# A nanobody against glycine cleavage system H protein

Our starting design is a nanobody that meets its target, a bacterial glycine cleavage system H protein, with all three CDR loops. Every structure here is predicted, and each effect comes from comparing computed interfaces rather than from measurement.

Target: MNPSEFKYSEEHEWVNAENNGEVIVGITDFAADTLGDVVFVELPDVGTEVKQFAKFGEIESVKAVSDLFSPISGTIVKQNENLVSEPELVNQDAYGNGWLITISPKDLTELDTLMSSTDYTKFTESQTH

Starting design: QVQLQESGGGLVQAGGSLRLSCAASRSIAVILSMNWYRQPPGMQRELVATINSAGRTNYADSVKGRFTISRDRARNTVYLQMNSLKPEDTGVYYCNALAFLLGDSDDYDYWGQGTQVTVSS

Here is the predicted structure of the unmutated complex.
């Protein structure tokens, strides 16, 4: 179930923007299930600037390597250091302990371009028919 | 700061039940998950149960079917219902939260002080 308070990209990243100074980013259960068992996550250094929908990192599973795309423009504030030793957290808890980065956003209005949980659910259903 | 306070520990006979509670402060922090860990005597701390913002739960194999994590969003409180307790469940139980505060705090991993659970045979 996709959290109703999050926003979602077509690249299957979620954004929690409940904290008005810093947004939290991860990948969805759908993306994690599609990838399979995650074995490596490469995240950018704190202080890196990213642009909306640009690559910020990589995620590797037993099946594939996939790029990670930022859902919002801004500056990386935190990265999940636990994923170095426990990358499987992405599969086990995609919306919690499997979080990836936090971003200090340049322009919060970029959130208006992202999908609601309802729209994202419809989007993923169209991908799996 | 997020402050976590556990309660509900104690001494119980094998086969009995306990319910642990953990209240998080009502700060403006975003809480992505609430977790229960335990540290058995002389052993490393281990994850017991987690509940995330979507309400998805996960359990250690050793407690599946006996323990239930639940959450009261209105009270910022997480519970661990522990049934069919065994002596092997003895340990200090810690509440843990993944929480993000406003401002420049680098911390995101908050721990309570722990509550002792002792299961006698």
């Amino acid at each position: 179930m996709n959290p109703s308070e999050f926003k979602y990209s077509e690249e299957h990243e979620w954004v929690n923007a409940e904290n008005n100074g810093e947004v939290i980013v991860g990948i969805t259960d759908f993306a994690a299930d599609t990838l399979g068992d995650v074995v490596f996550v490469e995240l950018p250094d704190v202080g890196t600037e990213v642009k909306q929908f640009a690559k910020f990192g990589e995620i590797e599973s037993v099946k594939a390597v996939s790029d990670l795309f930022s859902p919002i423009s801004g500056t990386i504030v935190k990265q999940n250091e636990n994923l170095v030793s426990e990358p499987e957290l992405v599969n086990q808890d995609a919306y919690g302990n499997g979080w990836l980065i936090t971003i200090s956003p340049k322009d919060l209005t970029e959130l208006d371009t992202l999908m609601s949980s309802t729209d994202y659910t419809k989007f993923t259903e169209s991908q799996t028919h | 700061q997020v402050q976590l306070q556990e309660s509900g520990g104690g001494l119980v006979q094998a086969g009995g039940s306990l319910r642990l509670s953990c209240a998080a402060s009502r700060s403006i922090a975003v809480i992505l998950s609430m977790n229960w860990y335990r540290q058995p005597p002389g052993m490393q701390r281990e994850l017991v149960a987690t509940i995330n913002s979507a309400g998805r739960t996960n359990y250690a194999d050793s407690v599946k079917g006996r323990f239930t994590i639940s959450r009261d969003r209105a009270r910022n409180t997480v519970y661990l219902q522990m049934n069919s307790l065994k002596p092997e469940d003895t340990g200090v139980y810690y509440c843990n939260a993944l929480a993000f505060l406003l401002g420049d705090s680098d911390d995101y991993d908050y721990w309570g002080q722990g509550t002792q659970v002792t299961v006698s045979s």

Numbering runs sequentially along each chain, with no antibody scheme. The binder's L32 and F100 rest on the target's I24 and W99, while its S33, N35 and N52 hydrogen-bond to a target loop at D93 and N97. The start is our first working design.

## L102G, Y108L and D109H

In CDR3, L102 lies against target N19, Y108 against target K78 and W99, and D109 has no steady partner. Do these swaps leave predicted affinity intact?

It actually rises, and this becomes the working design. L108 keeps both of tyrosine's partners, so a ring seems unnecessary there. G102 only grazes target N19 and E22, and H109 grazes target N82 and N97. Binder S33 shifts its bond to target D93. No single swap can take the credit.

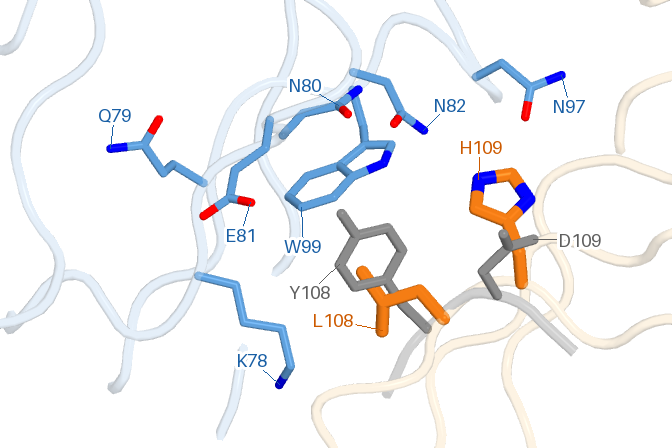
Y108L and D109H near target K78, N82, N97 and W99, with old side chains gray, new ones orange and target residues blue. These views use one predicted model apiece and draw its polar contacts as dashes; the text goes by what most predictions agree on, which may be fewer bonds.

## S33A, R56T and G102L

S33 bonds to target D93, R56 in CDR2 forms a salt bridge with target D29, and G102 skims target N19 and E22. Would adopting this variant improve predicted binding?

No, it is a large setback, with no dependable pose. Removing two polar links to acidic residues together may be the cause.

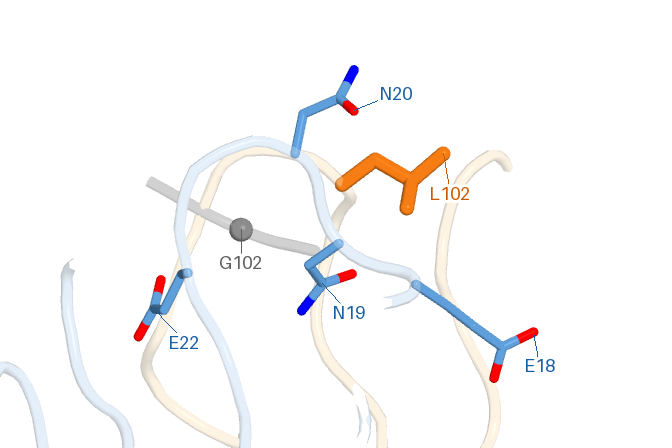
G102L beside target N19 and E22, overlaid on the earlier design's pose.

## S33A, R56N and H109D

Again S33 and R56, partners of target D93 and D29, change, now with H109, which brushes target N82 and N97. Is the predicted effect positive, negative or null?

Strongly negative, with no reliable placement. Both variants lose the serine hydroxyl and the arginine, which casts suspicion on that pair without separating them.

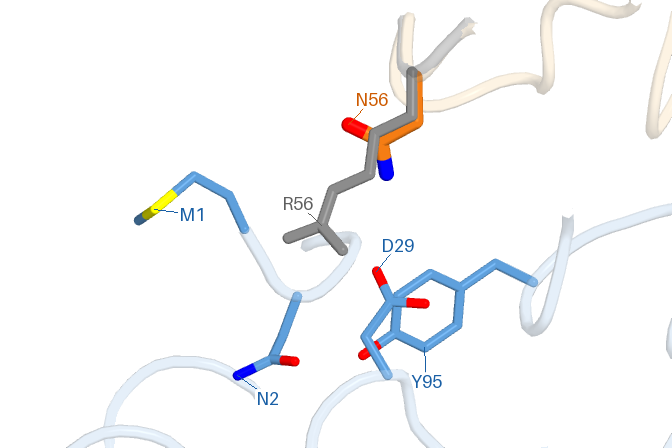
R56N near target M1 and D29, overlaid on the earlier design's pose.

## I28E and M34W

Neither I28 nor M34, both in CDR1, steadily touches the target. What effect on binding should we expect?

Binding is expected to improve, and both swaps are kept. The new residues make no steady contact either. Elsewhere, binder L32 reaches target F6 and binder R73 pairs with target E18, while S33 and N35 lose their hydrogen bonds. The loop may sit differently, but the contacts do not clearly explain the gain.

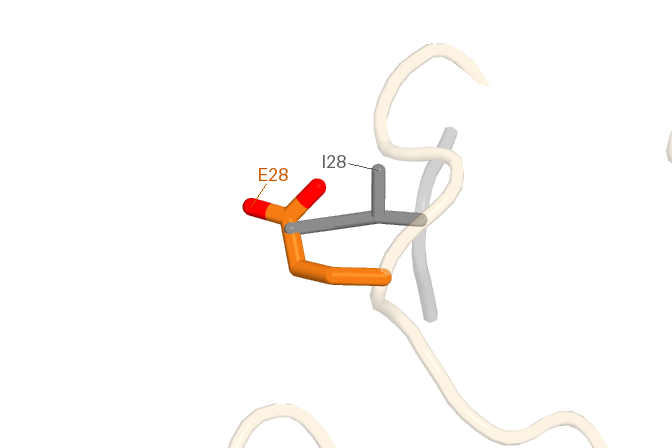
I28E, with no target residue close enough to draw.

## R56N, L101T and G102F

R56 pairs with target D29, L101 grazes target N19, and G102 skims target N19, E22 and K78. How does this variant stack up against the working design?

Ahead in predicted binding, so it takes over. F102 lies across target N19, E22 and I24, plausibly covering surface that glycine left bare. N56 bonds to the backbone of target M1, T101 has no steady partner, and S33 and N35 regain their bonds. The salt bridge is evidently dispensable in this setting.

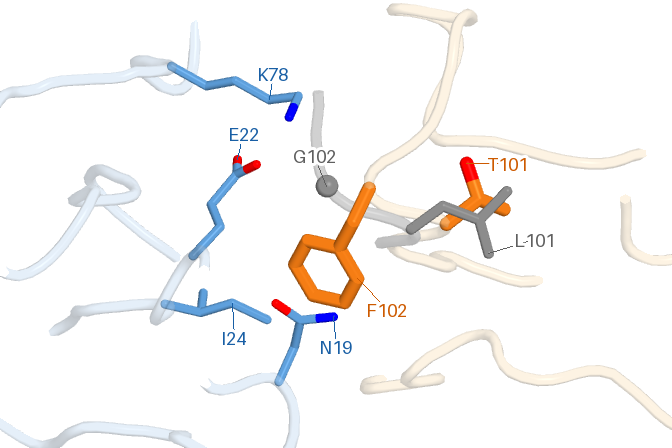
G102F and L101T near target N19, E22, I24 and K78.

## N56R and F102L

N56 holds the backbone of target M1, and F102 covers target N19, E22 and I24. Both return to their starting identities. Gain, loss or neutral for predicted binding?

A loss. R56 recovers its salt bridge to target D29, but L102 touches only target G21, and binder S53 loses a bond to target E5. The broad ring probably suits this patch better, though arginine may share the blame.

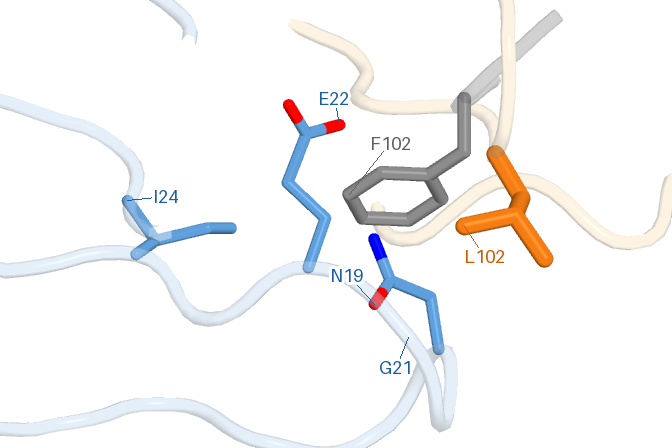
F102L near target N19, G21, E22 and I24.

## N35S, L98W and F100W

N35 bonds to target N97. In CDR3, L98 rests on target G96, N97 and W99, and F100 on target I24, W99 and T102. Does predicted affinity survive these swaps?

No, it drops sharply, and the pose becomes uncertain. Two tryptophans may crowd the center of the interface, and serine may be too short to reach N97.

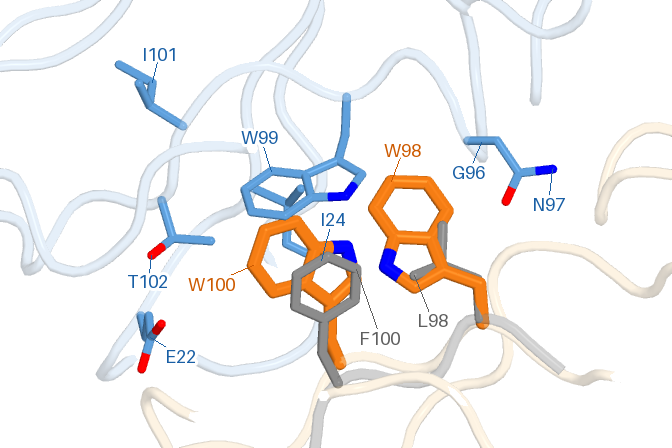
F100W and L98W near target I24, G96 and W99, overlaid on the earlier design's pose.

## V30Y, S33Q and F102R

V30 in CDR1 touches target E18, S33 bonds to target D93, and F102 covers target N19, E22 and I24. Would this variant be an upgrade?

No, the prediction is far worse and yields no trustworthy complex. Tyrosine and glutamine both need more room, while arginine puts a charge where a ring lay on isoleucine. Any of these could matter.

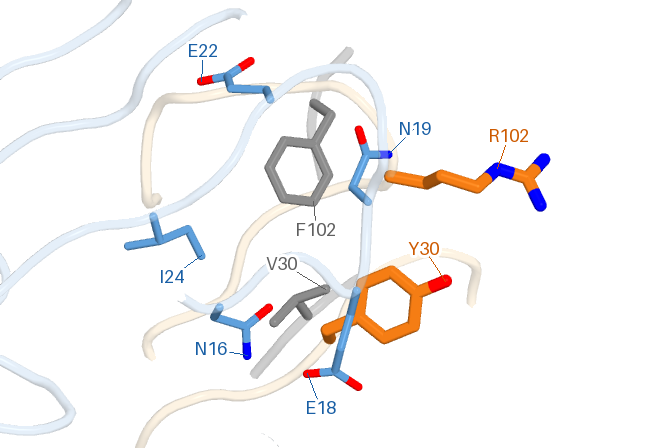
V30Y and F102R near target E18, N19, E22 and I24, overlaid on the earlier design's pose.

## S33L, L98F and L108V

S33 bonds to target D93, while L98 and L108 both lean on target W99. Is the modelled effect on affinity positive, negative or null?

Heavily negative, with no settled pose. Leucine cannot hydrogen-bond to aspartate through its side chain, and resizing both neighbors of W99 may spoil their fit.

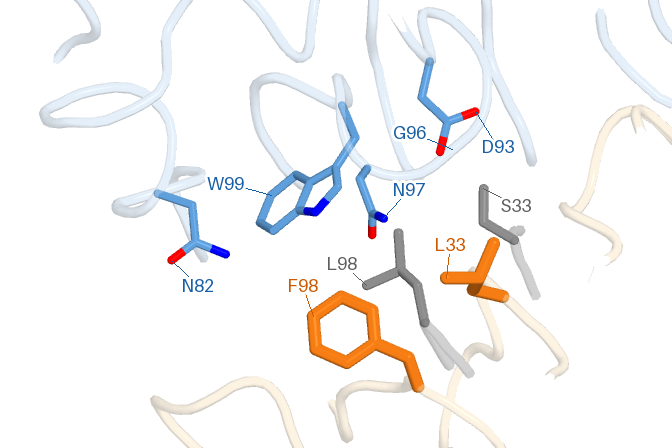
L98F and S33L near target D93, G96, N97 and W99.

## L32G and L108K

L32 in CDR1 nestles against target F6, I24 and G96, and L108 against target K78 and W99. What should we expect for binding?

It is expected to weaken greatly, and no convincing pose emerges. Glycine probably leaves a hydrophobic gap, and the new lysine may repel target K78.

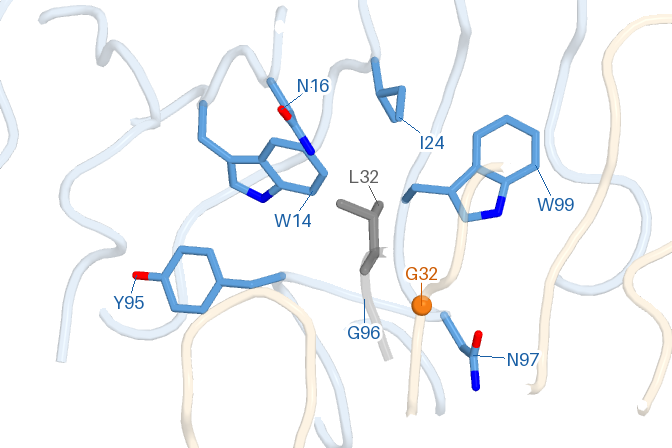
L32G near target I24, G96 and W99.

## L32S, S33L and N58Q

L32 contacts target F6, I24 and G96, S33 bonds to target D93, and N58 in CDR2 touches target Q92. Where does this variant stand against the working design?

Far behind in predicted binding, without a dependable placement. Exchanging leucine and serine likely mismatches both sites, offering a hydroxyl to a greasy patch and a hydrocarbon to an acid.

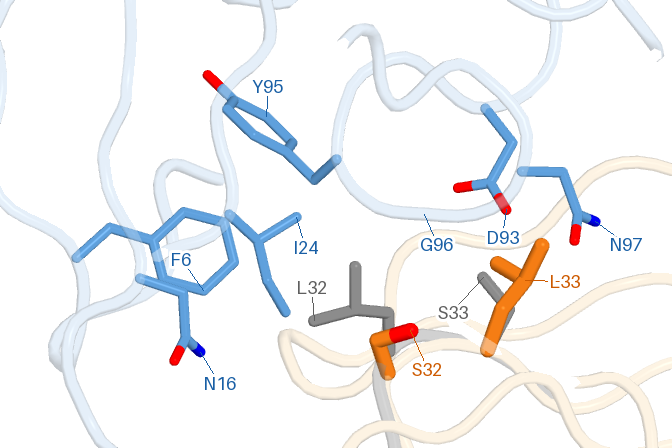
L32S and S33L near target F6, I24 and D93, overlaid on the earlier design's pose.

## S33R, N56D and L98V

S33 bonds to target D93, N56 to the backbone of target M1, and L98 sits on target G96, N97 and W99. Would you call this a gain, a loss or neutral?

A large predicted loss, with the pose unresolved. Arginine complements D93 in charge but may not fit. Aspartate may be unwelcome near target D29, and valine has less reach than leucine.

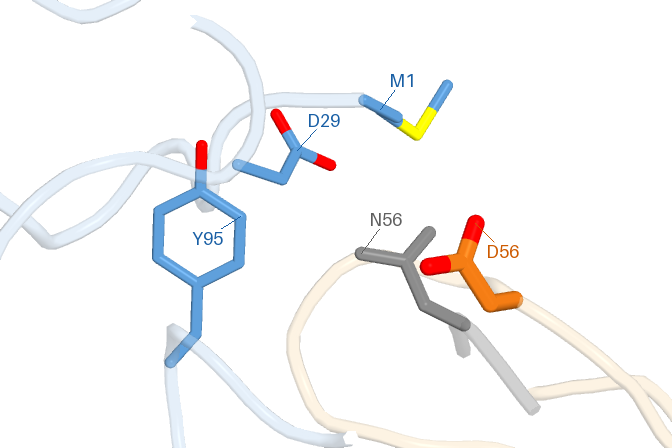
N56D near target M1, D29 and Y95.

## L32G, S53R and N56V

L32 lies on target F6, I24 and G96. In CDR2, S53 bonds to target E5 and N56 to the backbone of target M1. Does predicted affinity hold?

No, it falls steeply, leaving no reliable pose. This is the third poor variant with a shrunken residue 32, which suggests its bulk matters, although other swaps always accompany it.

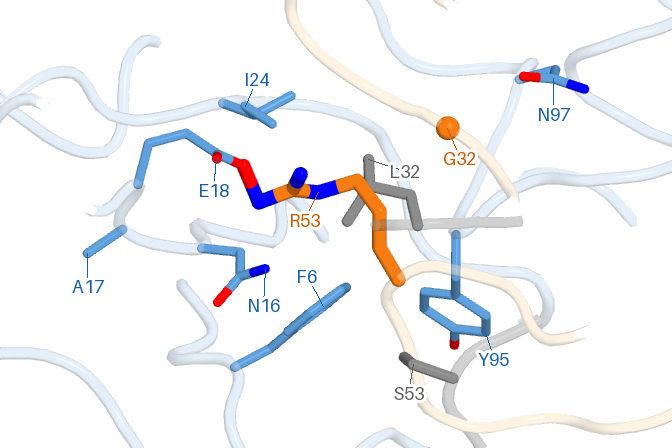
L32G and S53R near target F6, E18 and I24.

## L32F and F102R

L32 touches target F6, I24 and G96, and F102 touches target N19, E22 and I24. Would switching to this variant help?

No, it is a major predicted setback. F32 keeps I24 and G96 but misses F6, and R102 finds no steady partner despite the acidic E22 nearby. Binder S33 and N52 both let go of target D93. The larger ring may displace CDR1, while arginine seems a poor substitute for the packing at 102.

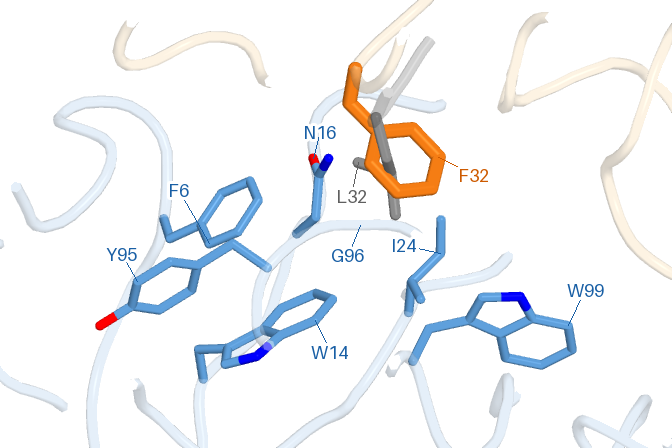
L32F near target F6, I24 and G96.

## N56L, N58H and L108D

N56 bonds to the backbone of target M1, N58 touches target Q92, and L108 rests on target K78 and W99. Is the predicted effect positive, negative or null?

About null, so the working design stays. L56 leans on target Y95, H58 keeps Q92, and D108 forms a salt bridge with K78 while still touching W99. These positions may be permissive, or gains and losses may cancel.

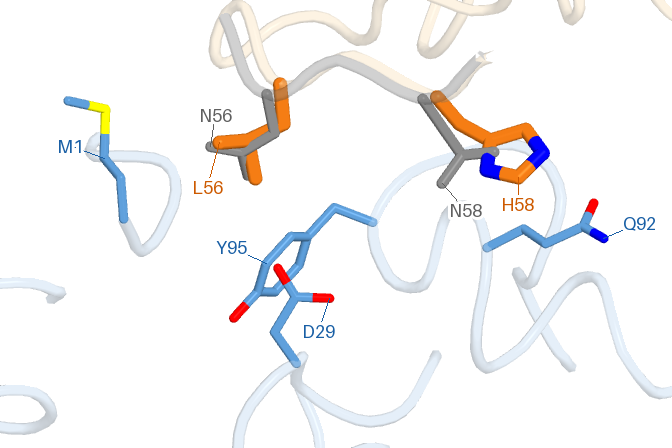
N56L and N58H near target M1, Q92 and Y95.

## What this target wants

The best design carries I28E, M34W, R56N, L101T, L102F, Y108L and D109H. Its interface is confidently modelled, and it is predicted to bind far better than the start.

Final design: QVQLQESGGGLVQAGGSLRLSCAASRSEAVILSWNWYRQPPGMQRELVATINSAGNTNYADSVKGRFTISRDRARNTVYLQMNSLKPEDTGVYYCNALAFTFGDSDDLHYWGQGTQVTVSS

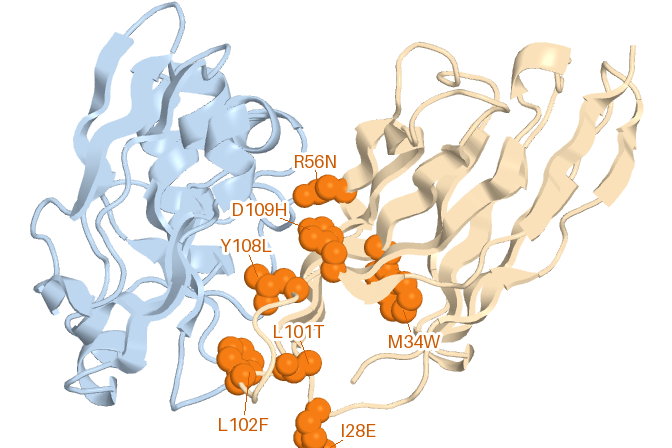
The final complex, with the target pale blue, the binder pale orange and side chains that differ from the start as orange spheres.

Because swaps always came in groups, preferences at single positions are inferences. The predictions favor a hydrophobic center, with binder L32, L98 and F100 covering the target's I24, G96 and W99, and phenylalanine at 102 extending over target N19 and E22. Beside it they favor small polar side chains: binder S33 and N52 for target D93, N35 for target N97, and S53 for target E5.

There is more latitude at binder 56, where asparagine or leucine can serve, and at 108, where leucine or aspartate can face target K78. The predictions argue against replacing S33, resizing L32 or L98, and placing arginine at 102 or lysine at 108. On this surface, a close fit appears to count for more than an extra salt bridge.